# A 65-residue minibinder on the mixed surface of an acetyltransferase

The binding site on [Ribosomal protein bS18]-alanine N-acetyltransferase from Pseudomonadota intersperses aromatic and aliphatic side chains with acidic and basic ones. A binder must cover the greasy patches without depriving the polar groups between them of partners. No binder described here has been made or assayed; structures and binding outcomes alike are computed.

Target sequence: MLSAQVEILPLGHGDVDEMLAVEKGVYAFPWTRGNFVDSIVAGYSVWGCRVAGDLVGYFVVMLALDEAHLLNLSVTEKRQGMGFGALLLRHAMQSARRAGAVVLLLEVRRSNTRALALYEHFGFQQIGVRRDYYAAALGREDALVLQHVLEEVSG

Starting binder sequence: LEEIARELLGLDRAQFEKALEPHRAEFEEVEALMEKNGLDNREDKRRFVRLLFFIASDVFNRNRQ

Computed backbone of the complex, before any changes:
Amino acid sequence: MLSAQVEILPLGHGDVDEMLAVEKGVYAFPWTRGNFVDSIVAGYSVWGCRVAGDLVGYFVVMLALDEAHLLNLSVTEKRQGMGFGALLLRHAMQSARRAGAVVLLLEVRRSNTRALALYEHFGFQQIGVRRDYYAAALGREDALVLQHVLEEVSG
Amino acid sequence: LEEIARELLGLDRAQFEKALEPHRAEFEEVEALMEKNGLDNREDKRRFVRLLFFIASDVFNRNRQ
């Protein structure tokens, strides 16, 4: 499955339509085209995973000083549960570390059990809560703020 | 400091002002601390960066499901 046909490469302006198609297939309220474009224009780290040329997932990481923020990590619905999220997250962490970040932060819905399981597997630790941050069907839902200390290269 | 933040967030001026408004008081507090303590204070820098990440989350992810 994760063989020679799997590629993780930087994405740019020419990839926005494909990312948007994936995004719309996964979320009821997806990122807009403008969000993807703004991320690329701002110089964020944007990478995608392709299997035999098909875009199956991507991430967007914002870097500031020595910290990184995972803004988006998405995998197409048909490819979820197959390890692509873990593959992309590992690459995001490695890419952030190479760019000088010492921590990677993210926010996640309390109810997103798949994402929480992934982050727990990689040793992310909760460092905060943004109470009632996300809109939900019956009121609002907390955002958990998670952090992972990035490993130094030589070790 | 405001222009650095706007550039890092990739927002035009109107978008930035709107996104900053809920965070204005904390942003001004961080600005004041950095003026007082200098630009090399690690705790002040961490507060600034974490504030930028929260603003980015507001812009990109608050409404996403």

The binder presents its fourth helix and C-terminal tail, with further contacts from the end of its first helix. Each design modifies the current lead, initially the starting binder, and is compared with it.

## The fourth helix and its flanks

Following F60Q/R62F/N63F, the complex shows severely impaired predicted binding. In the lead, binder F60 on the fourth helix rests against target W31, N35, Y44 and L71. In the tail, binder R62 meets target Y133, and binder N63 grazes target F29. The variant has no reliable pose, so losing the F60 ring is only a plausible cause.

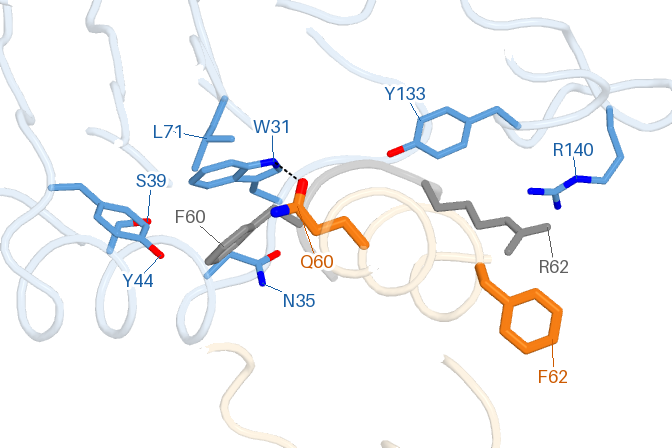
F60Q and R62F near target W31, Y44, L71 and Y133, with old side chains gray, new ones orange and target residues blue. Each close-up shows one of several predicted models, with close polar atoms joined by dashes; some don't hold up in repeat predictions, and the text doesn't count them.

Consider L9F/A56Y: predicted affinity falls sharply. Binder L9, on the first helix, makes a backbone hydrogen bond to target Y44, while binder A56, on the fourth, sits just within reach of target M62 and L71. Two larger aromatic groups may crowd this surface, but the model cannot place the variant with confidence.

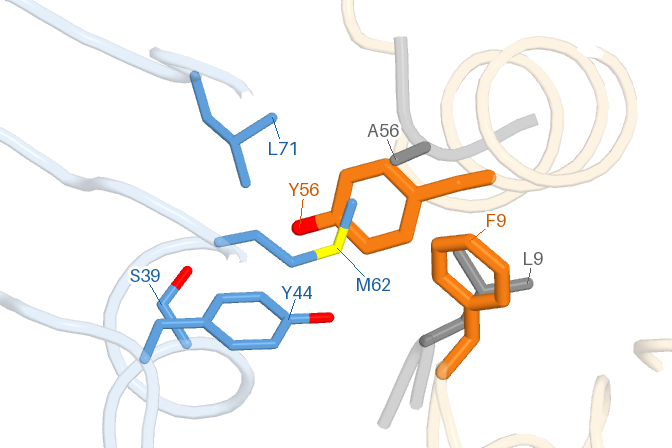
A56Y and L9F beside target Y44, M62 and L71.

For predicted binding, L52I/R62Q/Q65I is very harmful. Binder L52 only brushes target M62, whereas terminal binder Q65 lies against target F29 and shares a backbone hydrogen bond with target A28. The design also removes the positive charge of binder R62. With no dependable pose, these effects cannot be separated.

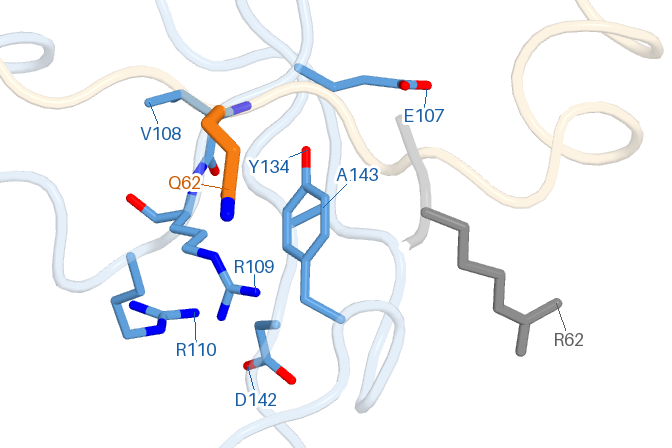
R62Q, with the variant laid onto the earlier design's pose, near target E107, R109 and Y134.

G10D/F53M/R64S is probably looser than the current lead, by prediction. Binder F53 spreads across target M62, A64, E67, A68, H69 and L105; methionine keeps only H69 and L105. Binder R64 forms a salt bridge with target E23 and hydrogen bonds with target Y27, N72 and S74, all of which the short serine forfeits. Binder D10, in a loop, gains contact with target A42, apparently too little to compensate.

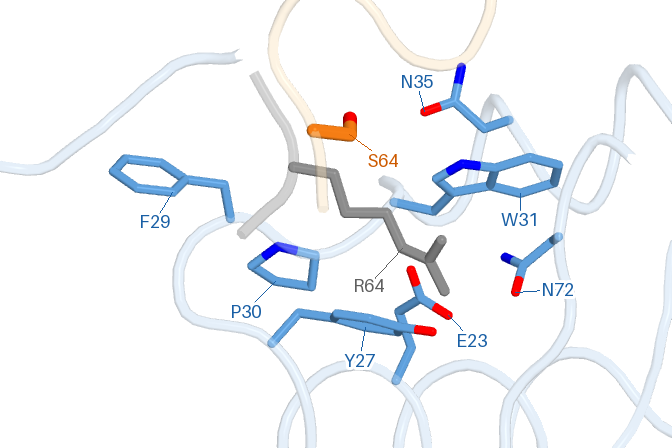
R64S near target E23, Y27, W31 and N72.

Following G10H/V49L/F53W, modelled binding is greatly weakened. Binder H10 meets target A42, and binder L49 adds target E67 to valine's contacts with target A64 and L65. Binder W53 reaches target L106, E107 and V145 but abandons target M62, A64, E67 and A68. The larger ring may fit the phenylalanine's place poorly, although it is not tested alone.

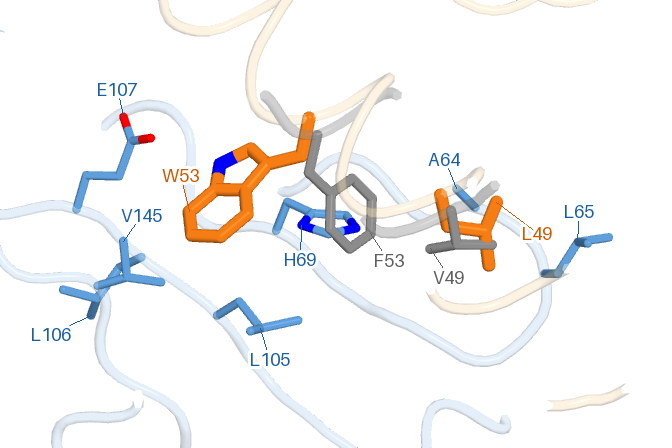
F53W and V49L among target A64, L65, H69, L105 and V145.

Consider S57N/N61S, which lowers the expected affinity. On the fourth helix, binder N57 preserves serine's hydrogen bond to target E107 but loses the backbone bond to target Y133. Binder S61 loses asparagine's hydrogen bonds to target W31 and the L71 backbone, and the pose shifts. These polar partners seem to require side chains of particular reach.

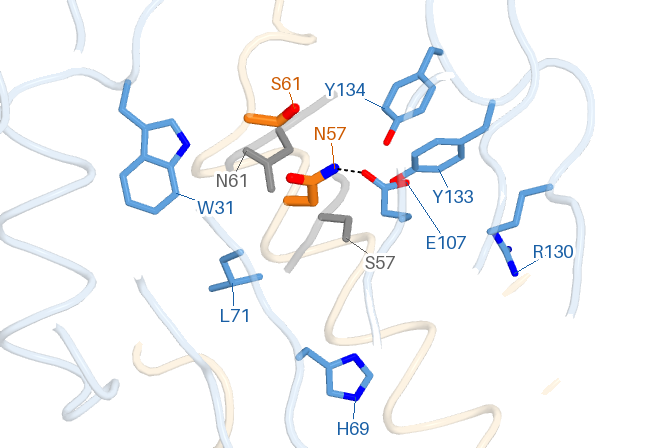
S57N and N61S near target W31, L71, E107 and Y133.

For predicted binding, L9T/F54Y is beneficial, and this design becomes the current lead. Binder T9 retains the backbone hydrogen bond to target Y44 and adds contact with target M62. Binder Y54 still leans on target R130, though without the earlier backbone bond. Elsewhere, binder Q15 bonds to target D38 and binder A56 settles against target M62, while a few other contacts lapse. Closer seating around M62 may explain the gain, but neither substitution is isolated.

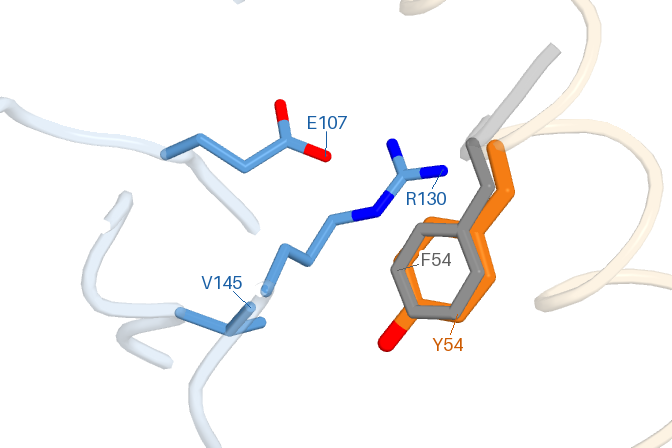
F54Y beside target E107, R130 and V145.

## The tail and the charged contacts

L52E/R64L/Q65R is predicted to be much looser than the current lead. In this lead, binder R64 lies against target P30 and W31, and binder Q65 bonds backbone to backbone with target F29. The design rearranges the tail's charges and puts a carboxylate at binder position 52, near nonpolar target M62 and A64. Either change could be costly, but no trustworthy pose emerges.

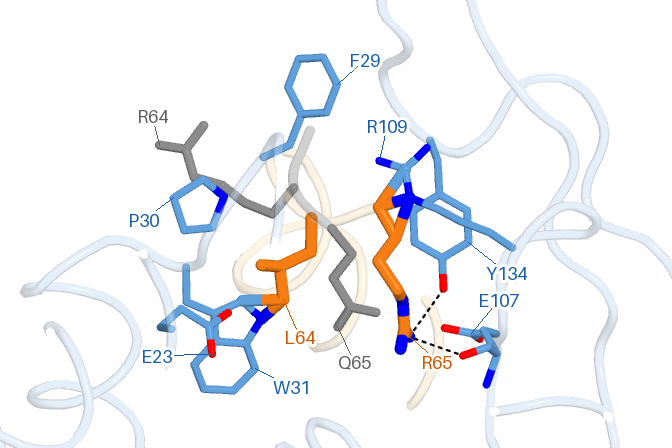
Q65R and R64L near target E23, F29, P30 and W31.

Following Q15M/D58Y/Q65W, predicted binding deteriorates badly. Binder D58, on the fourth helix, forms a salt bridge with target R130 and hydrogen bonds with target Y133; tyrosine cannot supply that charge. Methionine is likewise a poor replacement for the hydrogen bond between binder Q15 and target D38. The variant's placement, including its bulky new terminus, is uncertain.

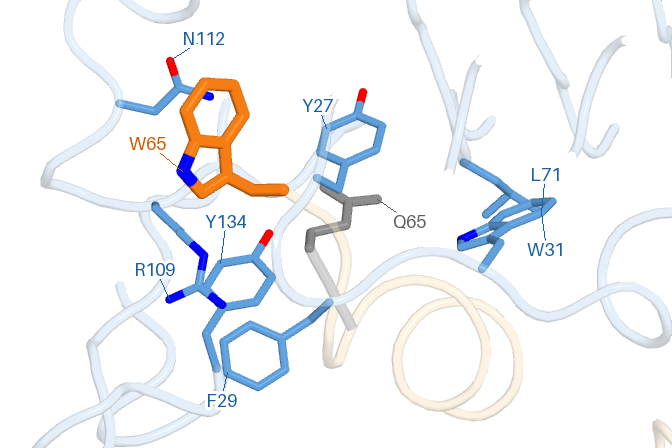
Q65W near target Y27, F29, W31 and R109.

Consider R46V/R50V/N61K: the computed affinity drops steeply. Binder R46 only skims target E67, but binder R50 forms a salt bridge with it, bonds to target Q147 and touches target L105. Valine offers neither charge nor side-chain hydrogen bonds, and lysine replaces the compact amide of binder N61. No pose is convincing, so the blame remains unassigned.

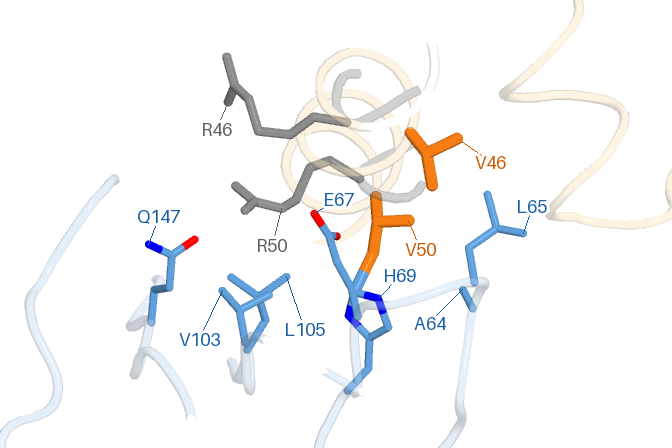
R50V and R46V near target E67, L105 and Q147.

For predicted binding, P22G/R62K is inconsequential, and the lead stands. Binder position 22 lies in a loop with no lasting target contact. Binder K62 keeps the contact with target Y133, losing both a backbone bond to target R140 and arginine's close approach to the like charges of target R130 and R140. The loss and the relief may cancel.

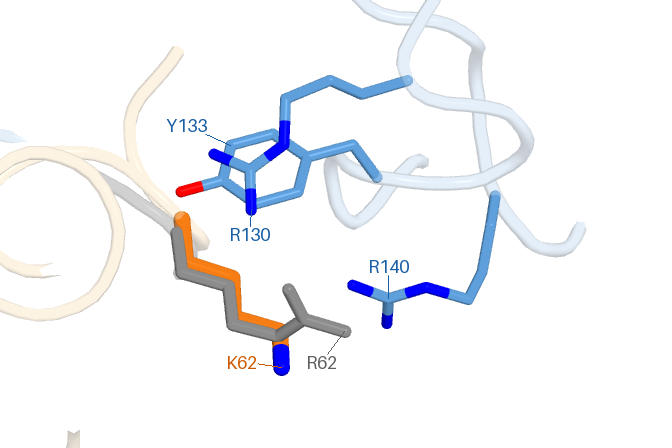
R62K beside target R130, Y133 and R140.

K45R/R62K is probably indistinguishable from the current lead in the model, and is not carried forward. Neither residue at binder position 45 engages the target consistently, and binder K62 again rests on target Y133. Together these two designs suggest that either basic side chain serves at position 62.

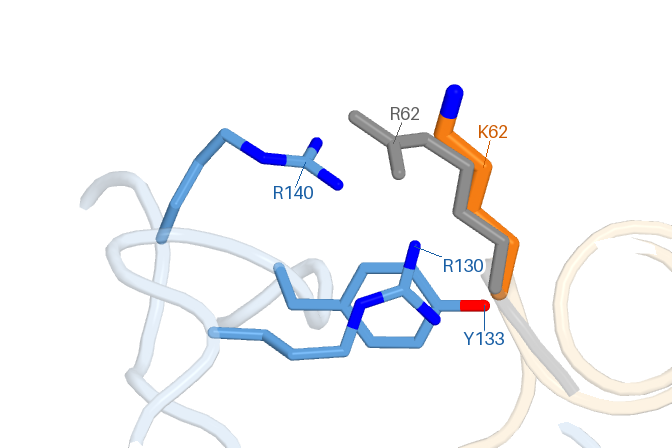
R62K with target Y133 and the arginines R130 and R140.

Following R50H/S57L/Q65T, the complex shows impaired predicted binding. Binder H50 reduces the salt bridge with target E67 to a hydrogen bond and loses target Q147. Binder L57 touches target H69, L71 and E107 but cannot make serine's side-chain bonds to target E107 and Y133. Binder T65 exchanges its backbone partner, target F29, for target R109. The added nonpolar contact apparently fails to repay the polar losses.

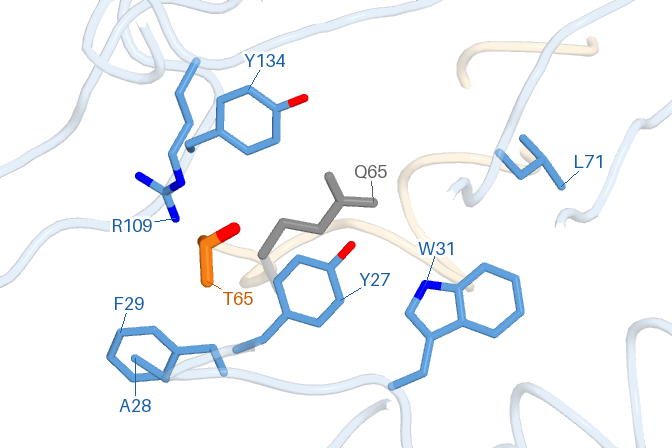
Q65T near target Y27, F29 and R109.

## The aromatic contacts and their surroundings

Consider L11V/L52I/F60Y, for which predicted affinity is reduced. Binder positions 11 and 52 remain marginal contacts. Binder Y60 keeps most of phenylalanine's neighbors but loses target S39, and the links from binder T9 to target M62 and binder Q15 to target D38 disappear. The added hydroxyl may disturb the seating, despite new salt bridges from binder R42 and R46 to target D66.

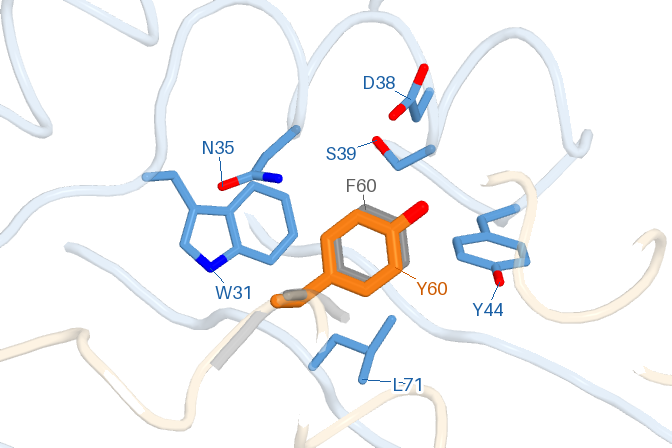
F60Y among target W31, N35, D38, S39, Y44 and L71.

For modelled binding, G10A/R50H/R64E is strongly detrimental. Binder G10 has only slight contact with target A42, but the other substitutions remove the salt bridge to target E67 and reverse the charge beside target P30 and W31. Acidic target E23, an earlier partner of binder R64, could repel the glutamate, though the variant yields no reliable geometry to support this.

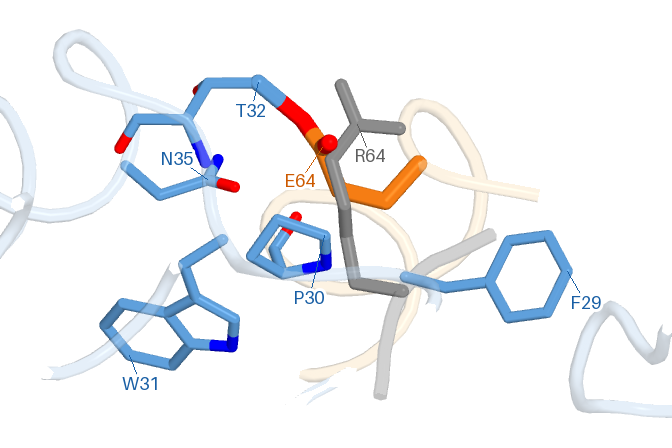
R64E near target F29, P30 and W31.

L52A/F53L is expected to be looser than the current lead. Binder A52 gives up an already faint contact. Binder L53 keeps target M62, A64 and E67 but no longer reaches target A68, H69 or L105. Leucine covers one side of the patch and methionine earlier covered the other, which suggests that phenylalanine's value lies in spanning both.

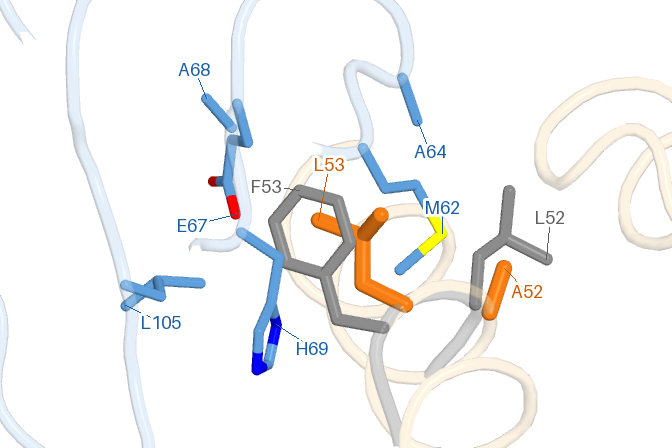
F53L and L52A near target M62, A64, H69 and L105.

Following L11Y/R64T, predicted binding is weaker. Binder Y11, like leucine, hardly meets target Y44, and binder T64 retains contact with target P30 and W31. Elsewhere, binder D58 loses a hydrogen bond to target Y133, while binder Q65 gains one to target E23. The contacts explain little here, though the lost positive charge may matter.

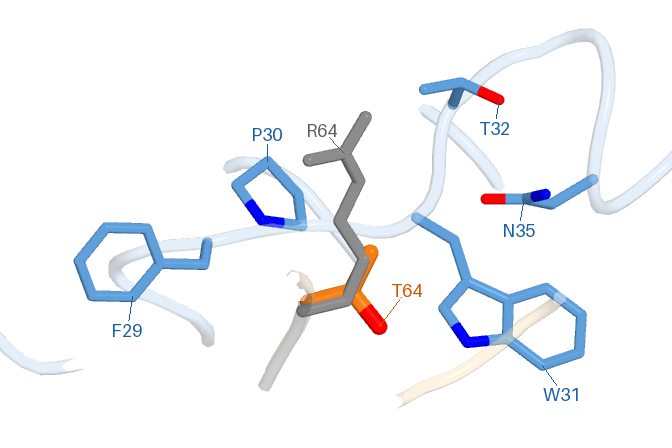
R64T beside target F29, P30 and W31.

Consider D44V/Y54A/R62K: predicted affinity is raised, and this design becomes the current lead. Binder position 44 has no persistent target contact before or after. Binder A54 only grazes target R130 and Y133, so a ring there appears dispensable. Binder K62 keeps target Y133 and the backbone bond to target R140 without the close approach of like charges. Since R62K appears in two neutral designs, it cannot simply take the credit, and the contacts leave the gain largely unexplained.

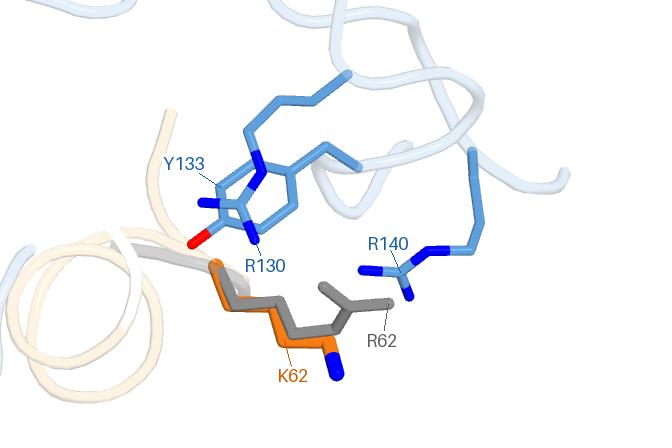
R62K near target R130, Y133 and R140.

## The interface as a whole

The best design overall carries L9T/D44V/Y54A/R62K relative to the start, with F54Y superseded by alanine. Its interface is modelled with confidence, and it is predicted to bind far better than the starting binder.

Final binder sequence: LEEIARELTGLDRAQFEKALEPHRAEFEEVEALMEKNGLDNREVKRRFVRLLFAIASDVFNKNRQ

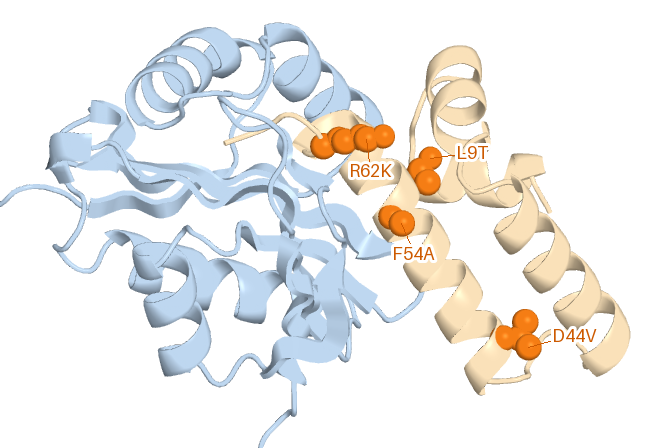
The whole final complex, with the target pale blue, the binder pale orange and side chains that differ from the start as orange spheres.

Because every design combines substitutions, preferences at single positions are inferences. The predictions favor phenylalanine at binder positions 53 and 60, the first spanning the target patch from M62 to L105 and the second lying among target W31, Y44 and L71. Around them they favor short polar side chains: binder S57 for target E107 and Y133, binder D58 for target R130 and Y133, and binder N61 for target W31 and the L71 backbone.

In the tail they favor binder R64, which in the final model again reaches target E23, Y27, N72 and S74, along with binder Q65 beside target Y27 and R109, and lysine or arginine at binder position 62. Binder T9 and A56 suit target M62, binder Q15 pairs with target D38, and binder position 54 can be small. Binder R50 seems worth retaining, although its salt bridge is not among the final contacts.

The predictions disfavor replacing either central phenylalanine, trading the polar contacts for hydrophobic bulk, and removing the charge at binder position 58 or 64.